# Interface mutations in a nanobody against a Pseudomonadota ferredoxin

The target was a ferredoxin from Pseudomonadota, possibly a single domain of it. Residues are numbered sequentially along each chain.

Target sequence: MAFIVGKECNGCKYTVCVDVCPVDAFHEAEKFLVINPDTCISCSVCAPECPVDAIYDEFDLPIKQISYLEINRNFSSLYPVISASKATMVFRK

Starting nanobody sequence: DVQLVESGGGLVQPGGSLRLSCAASGDTSSIIDMGWYRQAPGKQRELVATIFNSGSTYYADSVKGRFTISRDNAKNTVYLQMNSLRPEDTAVYYCNALVYTRGGFLEDYWGQGTLVTVSS

Modelled complex:
Amino acid sequence: MAFIVGKECNGCKYTVCVDVCPVDAFHEAEKFLVINPDTCISCSVCAPECPVDAIYDEFDLPIKQISYLEINRNFSSLYPVISASKATMVFRK
Amino acid sequence: DVQLVESGGGLVQPGGSLRLSCAASGDTSSIIDMGWYRQAPGKQRELVATIFNSGSTYYADSVKGRFTISRDNAKNTVYLQMNSLRPEDTAVYYCNALVYTRGGFLEDYWGQGTLVTVSS
């Protein structure tokens, strides 16, 4: 079981949740964050820290966001770990 | 950008079959997954099926065992085989692609829709 960053994080990087992850499971893409499901220990402490409520237990992920299971795994392999919070960035199309 | 063109809709009797096609063109290498949604009159658009780049599939409970999503990578085309059709399957069916854009966003692209009518 792992936690998943959903579509609500798309276009913003509120990285406060990164500081509470005991295993550094977060990875930083260009305009959003993802969680490496193989690193995640399912401690749940990151979910309430997300200001846009984007972090889900994988079994609670909305069905319309089913793509985010593979997005979190694949983007974690492509993008670097983020181990400490940074200044918040919000992007708009 | 990605363009999606659906085809294969029509009128069919209950218990019949149809096969929908969705051809993708443009920046297709940026597609994360493709799928089908449907919208019946007076209802919200709902997910029918998704096929991921990995080849894994997902189906709504209402269509499991009756519908099959598949992909032809050489043609950038996704198919929805619809069997054992029921009147409640009547809807406009929309092809969807989730795309990772050059701007770094994840965006949904949609076709214009193809009408499926299941009626005796």

The structures, and the direction of every binding change reported here, are computational predictions that no measurement has confirmed.

## Tyr100Asn and Leu106Phe

Both changes fell in CDR3 of the starting nanobody, the first running best. Tyr100 packed on the target's Phe32 and Phe75 and hydrogen-bonded to its Tyr79. Leu106 packed on the target's Phe32, Tyr68 and Ile71, while its backbone hydrogen-bonded to Asn10.

Set against the running best, the double mutant was predicted to be far inferior in binding, and the starting nanobody was retained. Neither new side chain could be placed reliably in the model. Asn100 has no aromatic ring to offer the two phenylalanines, which may have contributed, but the effects of the two changes cannot be separated.

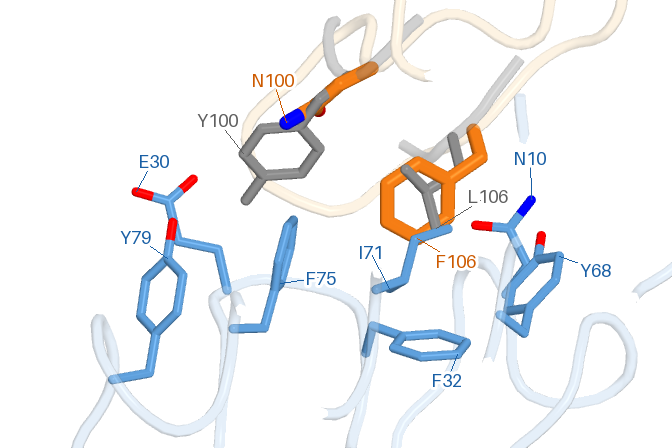
Close-up of Tyr100Asn and Leu106Phe, with the old side chains in gray, the new ones in orange and target residues, including Phe32, Tyr68, Ile71, Phe75 and Tyr79, in blue. Here and below, any dashes link polar atoms that lie close in one sampled model; only those that persist from model to model count as bonds in the text.

## Ser54Asp and Ser56Pro

These changes lay in CDR2. Ser54 hydrogen-bonded to the target's Glu70, a helix residue, and Ser56 made only marginal contact with the same glutamate.

Under this pair of changes, predicted affinity for the target went down sharply, and the running best stayed in place. The model gave no dependable position for either new residue. Asp54 would bring a negative charge towards the negatively charged Glu70, so repulsion is a plausible cause, although Pro56 may also have done harm.

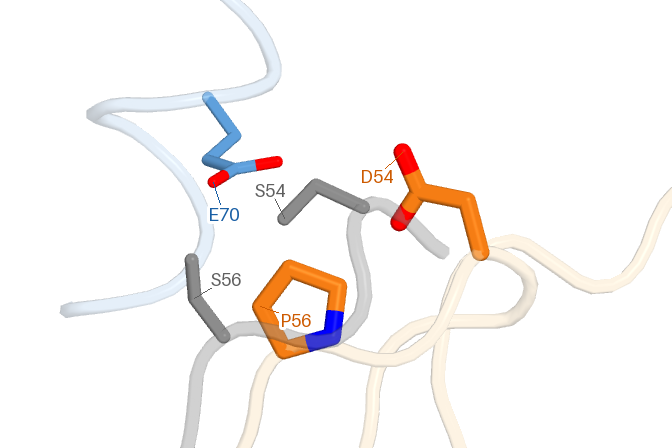
Close-up of Ser54Asp and Ser56Pro beside the target's Glu70.

## Phe52Met and Leu106Tyr

Phe52, in CDR2, packed on the target's Ile66, Ser67 and Glu70. Leu106 held the CDR3 position described above, against Phe32, Tyr68 and Ile71.

One would expect this mutant, compared with the running best, to bind the target more weakly; it was not carried forward. Met52 kept all three of the old contacts. Tyr106 kept the backbone hydrogen bond and the earlier packing, and added contacts with Asn10 and Phe75. The listed contacts therefore do not explain the predicted loss.

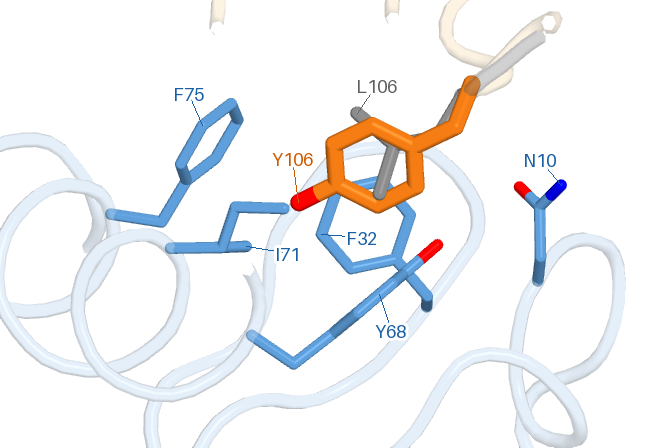
Close-up of Leu106Tyr among the target residues Asn10, Phe32, Tyr68, Ile71 and Phe75.

## Thr50Trp and Leu106Gln

Thr50, in CDR2, made slight contact with the target's Ile66. Leu106 again supplied packing on Phe32, Tyr68 and Ile71.

This combination appeared strongly detrimental to predicted binding, and the running best was unchanged. Neither replacement had a trustworthy modelled position. Gln106 would put a polar side chain among largely hydrophobic target residues, a likely handicap, but the much bulkier Trp50 could equally have been responsible.

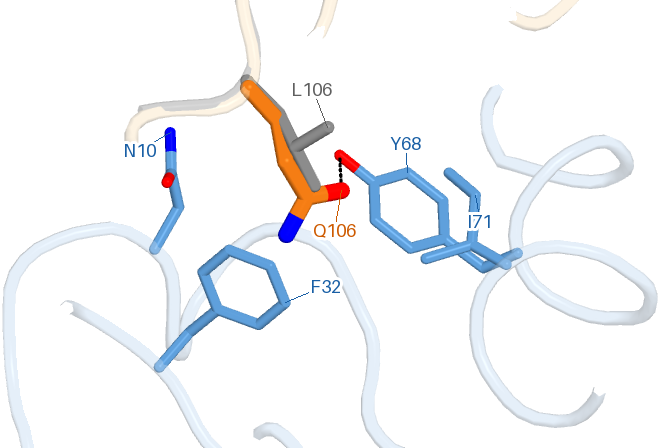
Close-up of Leu106Gln near the target's Asn10, Phe32, Tyr68 and Ile71.

## Tyr100Thr

This single change returned to Tyr100, which packed on the target's Phe32 and Phe75 and hydrogen-bonded to Tyr79.

With Tyr100Thr, the binder was expected to bind less tightly, so the running best was kept. The position of Thr100 was not modelled with confidence. Threonine is small and lacks an aromatic ring, so it probably could not replace the tyrosine's packing on the two phenylalanines.

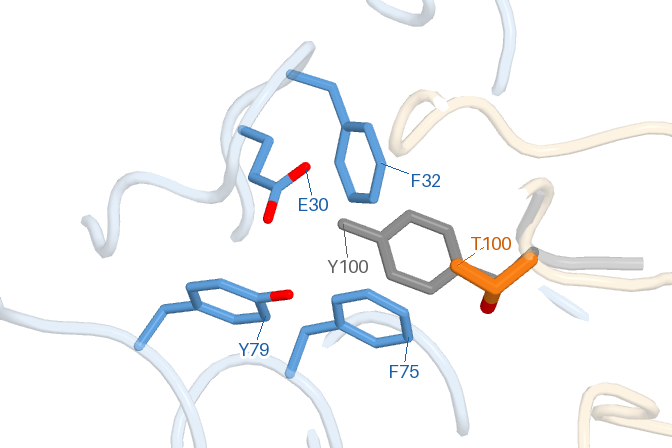
Close-up of Tyr100Thr, with the target's Glu30, Phe32, Phe75 and Tyr79.

## Tyr58Thr and Tyr100Lys

Tyr58, in CDR2, packed on the target's Ile63 and Ile66. Tyr100 made the CDR3 contacts already described with Phe32, Phe75 and Tyr79.

When this mutant was set against the running best, its predicted binding was found to be far inferior, and it was set aside. No reliable placement emerged for either new side chain. Both changes removed an aromatic ring from a hydrophobic contact, which may account for the drop, though not for how much each contributed.

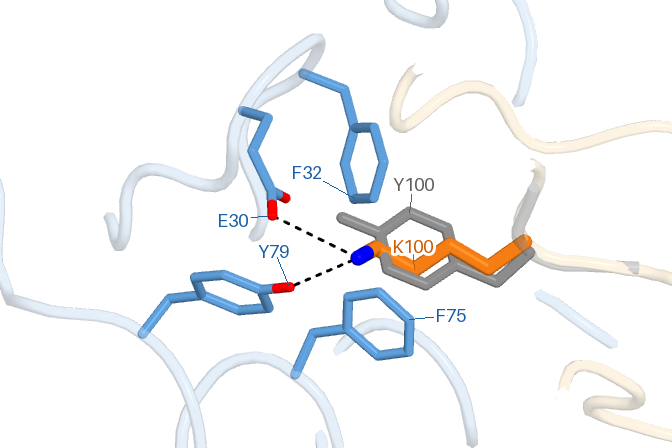
Close-up of Tyr100Lys, with the target's Glu30, Phe32, Phe75 and Tyr79.

## Phe105Val and Asp108Ser

Both residues sat late in CDR3. Phe105 packed on the target's Gly11, Lys31, Phe91, Arg92 and Lys93, whereas Asp108 only grazed Lys7.

Under these two changes, predicted affinity for the target held steady, and the running best was not replaced. Val105 retained packing on Lys31 alone, and Ser108 had no stable contact with the target. The broad contact made by Phe105 thus seemed to contribute less than its extent would suggest, unless Asp108Ser offset its loss.

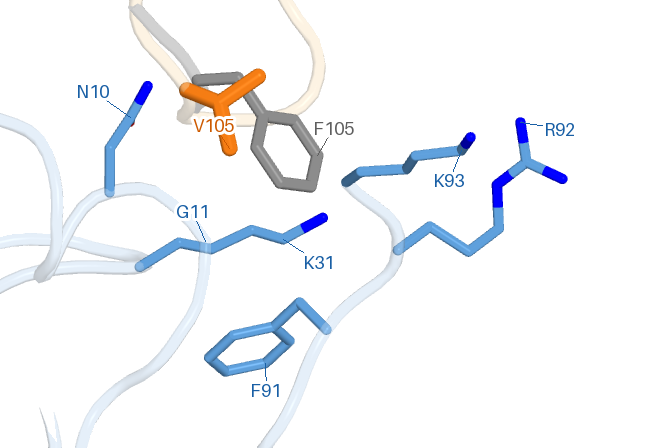
Close-up of Phe105Val near the target's Asn10, Gly11, Lys31, Phe91, Arg92 and Lys93.

## Glu107Gln

Glu107, also in CDR3, made a marginal contact with the target's Lys93.

One would expect the Glu107Gln mutant to bind the target just as tightly as the running best, which was left as it was. Gln107 touched Lys93 just as lightly. With so little contact on either side of the change, removing the negative charge probably had little to disrupt.

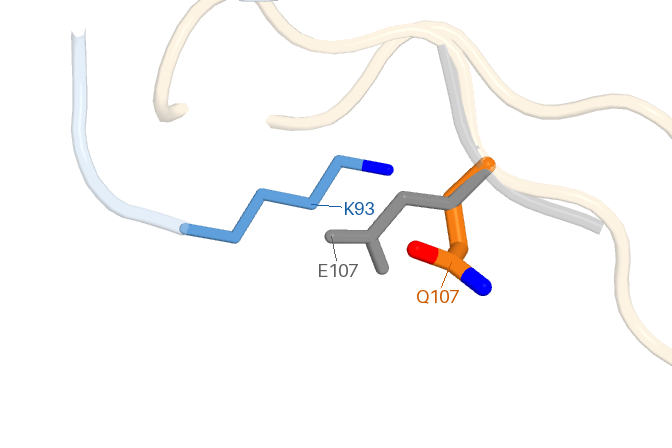
Close-up of Glu107Gln beside the target's Lys93.

## Gly103Asp and Gly104Tyr

These changes replaced two neighboring CDR3 glycines. The backbone of Gly103 hydrogen-bonded to the target's Lys31, and Gly104 lightly touched Glu30, Lys31 and Phe32.

The pair appeared beneficial to predicted binding, and the mutant became the running best. Asp103 kept the backbone hydrogen bond, while Tyr104 packed on Glu30 and Lys31. The larger side chain at 104 offers a likely reason for the gain, though this mutant alone could not assign it.

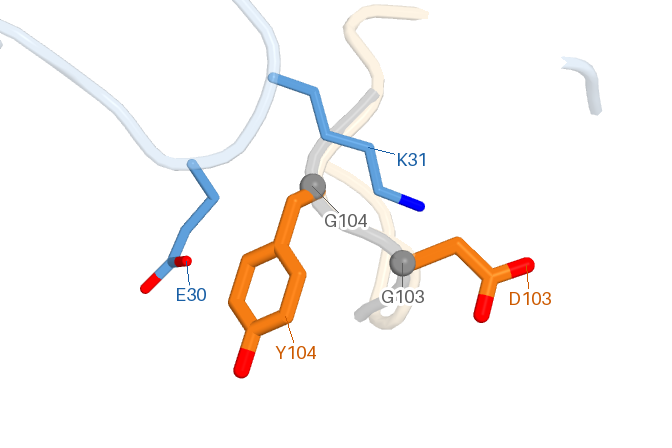
Close-up of Gly103Asp and Gly104Tyr by the target's Glu30 and Lys31.

## Asp33Tyr and Phe105Ile

Asp33, in CDR1, hydrogen-bonded to the target's Ser67. Phe105 now packed on Gly11, Lys31, Phe91 and Lys93.

With both changes, the binder was expected to bind less tightly, and the running best stood. Tyr33 kept the hydrogen bond and also packed on Ser67, but Ile105 packed only on Lys31. Elsewhere, Leu98 gained packing on Ile71, while Leu106 lost its own packing there. Tyr100 lost its hydrogen bond to Tyr79, and Asp108 its salt bridge with Lys7. These wider losses fit the weaker prediction, but do not show which change caused them.

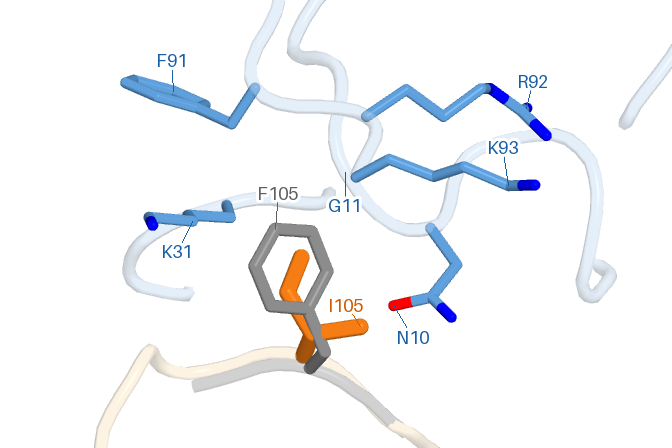
Close-up of Phe105Ile near the target's Asn10, Gly11, Lys31, Phe91, Arg92 and Lys93.

## Tyr104Phe

Tyr104 packed on the target's Glu30 and Lys31. This change removed only its hydroxyl group.

Set against the running best, the Tyr104Phe mutant was predicted to be indistinguishable in binding, and it was not adopted. Phe104 packed on the same two residues, although the nanobody's Ile32 lost its packing on Phe75. The hydroxyl therefore seemed dispensable, while the aromatic ring was preserved.

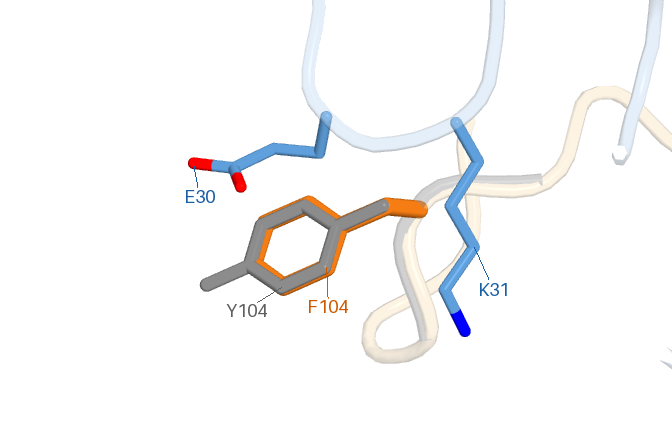
Close-up of Tyr104Phe with the target's Glu30 and Lys31.

## Ser56Thr and Tyr104Gly

Ser56 made marginal contact with the target's Glu70, and Tyr104 packed on Glu30 and Lys31.

Under this pair, predicted affinity for the target went down, leaving the running best in place. Gly104 only skimmed Glu30, Lys31 and Phe32, and Thr56 had no stable contact. Loss of the tyrosine side chain is the more visible explanation, but a contribution from Ser56Thr cannot be excluded.

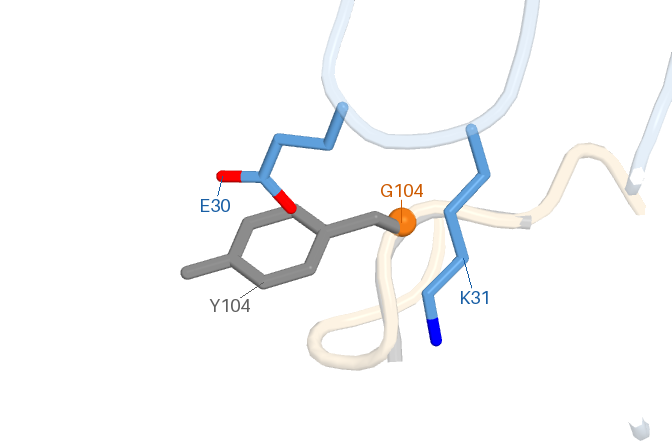
Close-up of Tyr104Gly with the target's Glu30 and Lys31.

## Phe52Ser

Phe52 packed on the target's Ile66, Ser67 and Glu70.

One would expect the Phe52Ser mutant, compared with the running best, to bind the target just as tightly; the running best was retained. Ser52 gave up the packing but hydrogen-bonded to Glu70. That polar contact may have compensated for the lost hydrophobic surface.

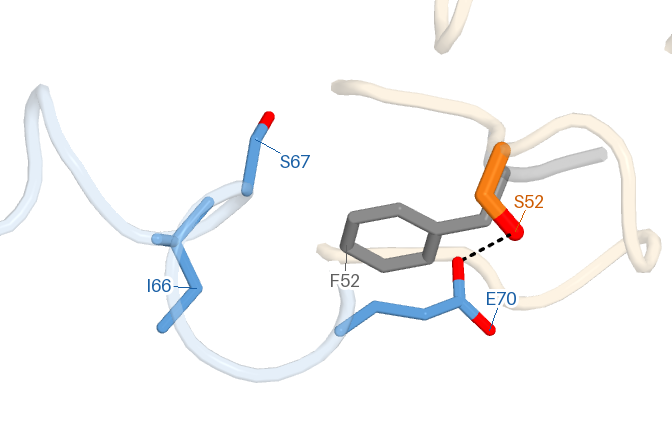
Close-up of Phe52Ser with the target's Ile66, Ser67 and Glu70.

## Asp33Ser and Phe52Leu

Asp33 hydrogen-bonded to the target's Ser67, and Phe52 packed on Ile66, Ser67 and Glu70.

This combination appeared beneficial to predicted binding and became the running best. Ser33 kept the hydrogen bond to Ser67. Leu52 packed on Ser67 and Glu70, while the nanobody's Thr50 gained packing on Ile66. The smaller side chains thus preserved most of the local contacts, but the source of the gain remained unresolved between them.

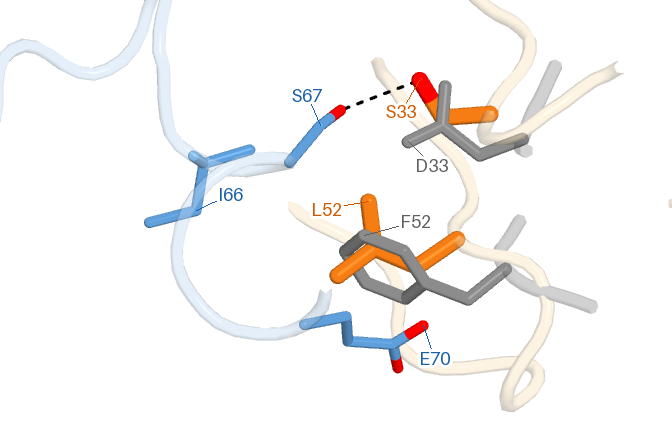
Close-up of Asp33Ser and Phe52Leu with the target's Ile66, Ser67 and Glu70.

## Asp103Ser

The backbone of Asp103 hydrogen-bonded to the target's Lys31.

With Asp103Ser, the binder was expected to bind just as tightly, and the running best did not change. Ser103 kept the backbone hydrogen bond, and Phe105 gained packing on Arg92. Since the recurring contact came from the backbone, the side chain's charge probably mattered little.

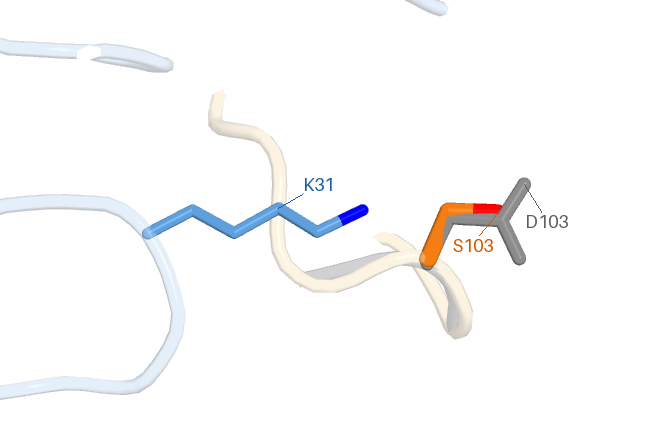
Close-up of Asp103Ser beside the target's Lys31.

## Ile32Asn

Ile32, in CDR1, packed on the target's Ile71, a helix residue.

Set against the running best, the Ile32Asn mutant was predicted to be superior in binding, and it became the new running best. Asn32 still packed on Ile71. Elsewhere, the backbone of Asn53 gained a hydrogen bond to Glu70, and Leu98 gained packing on Tyr68 and Ile71. These additional contacts may explain the improvement better than anything made by Asn32 itself.

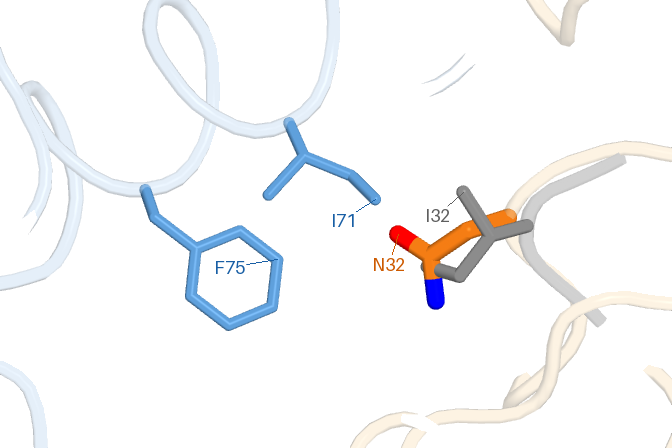
Close-up of Ile32Asn with the target's Ile71 and Phe75.

## Leu52Phe and Glu107Asp

Leu52 packed on the target's Ser67 and Glu70. Glu107 now packed on Lys93 and formed a salt bridge with it.

Under these changes, predicted affinity for the target went down, and the running best was kept. Phe52 packed on Ile66, Ser67 and Glu70, and Tyr58 gained packing on Ile63. However, Asp107 made only slight contact with Asn10, and Ser54 lost its backbone hydrogen bond to Glu70. The shorter Asp107 no longer bridged to Lys93, a plausible cause, though Leu52Phe was not tested separately.

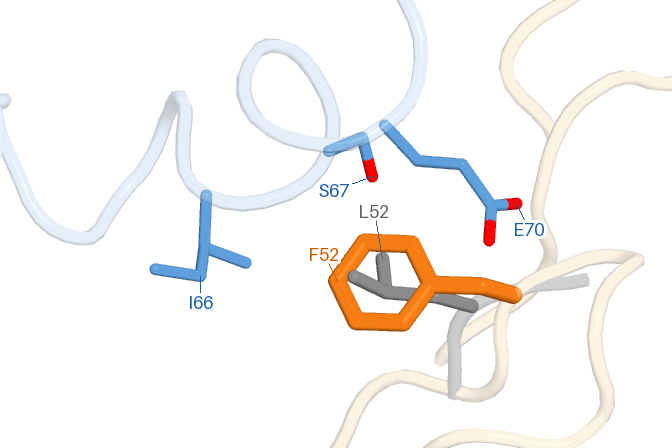
Close-up of Leu52Phe with the target's Ile66, Ser67 and Glu70.

## Final design

The overall best was the Ile32Asn mutant, which also carried Asp33Ser, Phe52Leu, Gly103Asp and Gly104Tyr. It was predicted to bind far better than the starting nanobody, with moderate confidence in its modelled interface.

Final nanobody sequence: DVQLVESGGGLVQPGGSLRLSCAASGDTSSINSMGWYRQAPGKQRELVATILNSGSTYYADSVKGRFTISRDNAKNTVYLQMNSLRPEDTAVYYCNALVYTRDYFLEDYWGQGTLVTVSS

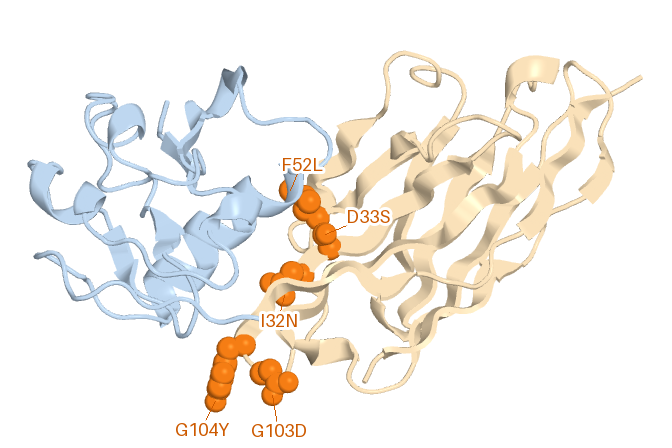
The whole final complex, with the target in pale blue, the binder in pale orange and the side chains that differ from the start shown as orange spheres.

## What this target wants from a binder

The predictions favored a CDR3 centered on Tyr100 and Leu106. Tyr100 met the target's Phe32, Phe75 and Tyr79, and every replacement tried there was unfavorable, including threonine alone. An aromatic side chain able to hydrogen-bond is therefore the safest choice. Leucine was also the best residue seen at 106, against Phe32, Tyr68 and Ile71, but each of its replacements was tested alongside another change.

At 104, the predictions favored an aromatic ring over Glu30 and Lys31. Tyrosine and phenylalanine were equivalent, while the return to glycine was unfavorable in company with Ser56Thr. Position 103 tolerated serine or aspartate while its backbone held Lys31.

Around the target's Ser67 and Glu70, small side chains served well: serine at 33 and leucine at 52, although their joint gain was never divided. Asparagine at 32 was favored on its own. Serine at 54 is worth keeping, and an added negative charge facing Glu70 is best avoided, with the caveat that Ser54Asp was tested only with Ser56Pro.

At 107, glutamate could pair with Lys93 in the final design. Glutamine had been neutral earlier, when that contact was marginal, and aspartate was unfavorable only in combination. Position 105 remained uncertain: valine was neutral and isoleucine unfavorable, each alongside another change, so broad aromatic contact there was not shown to be essential.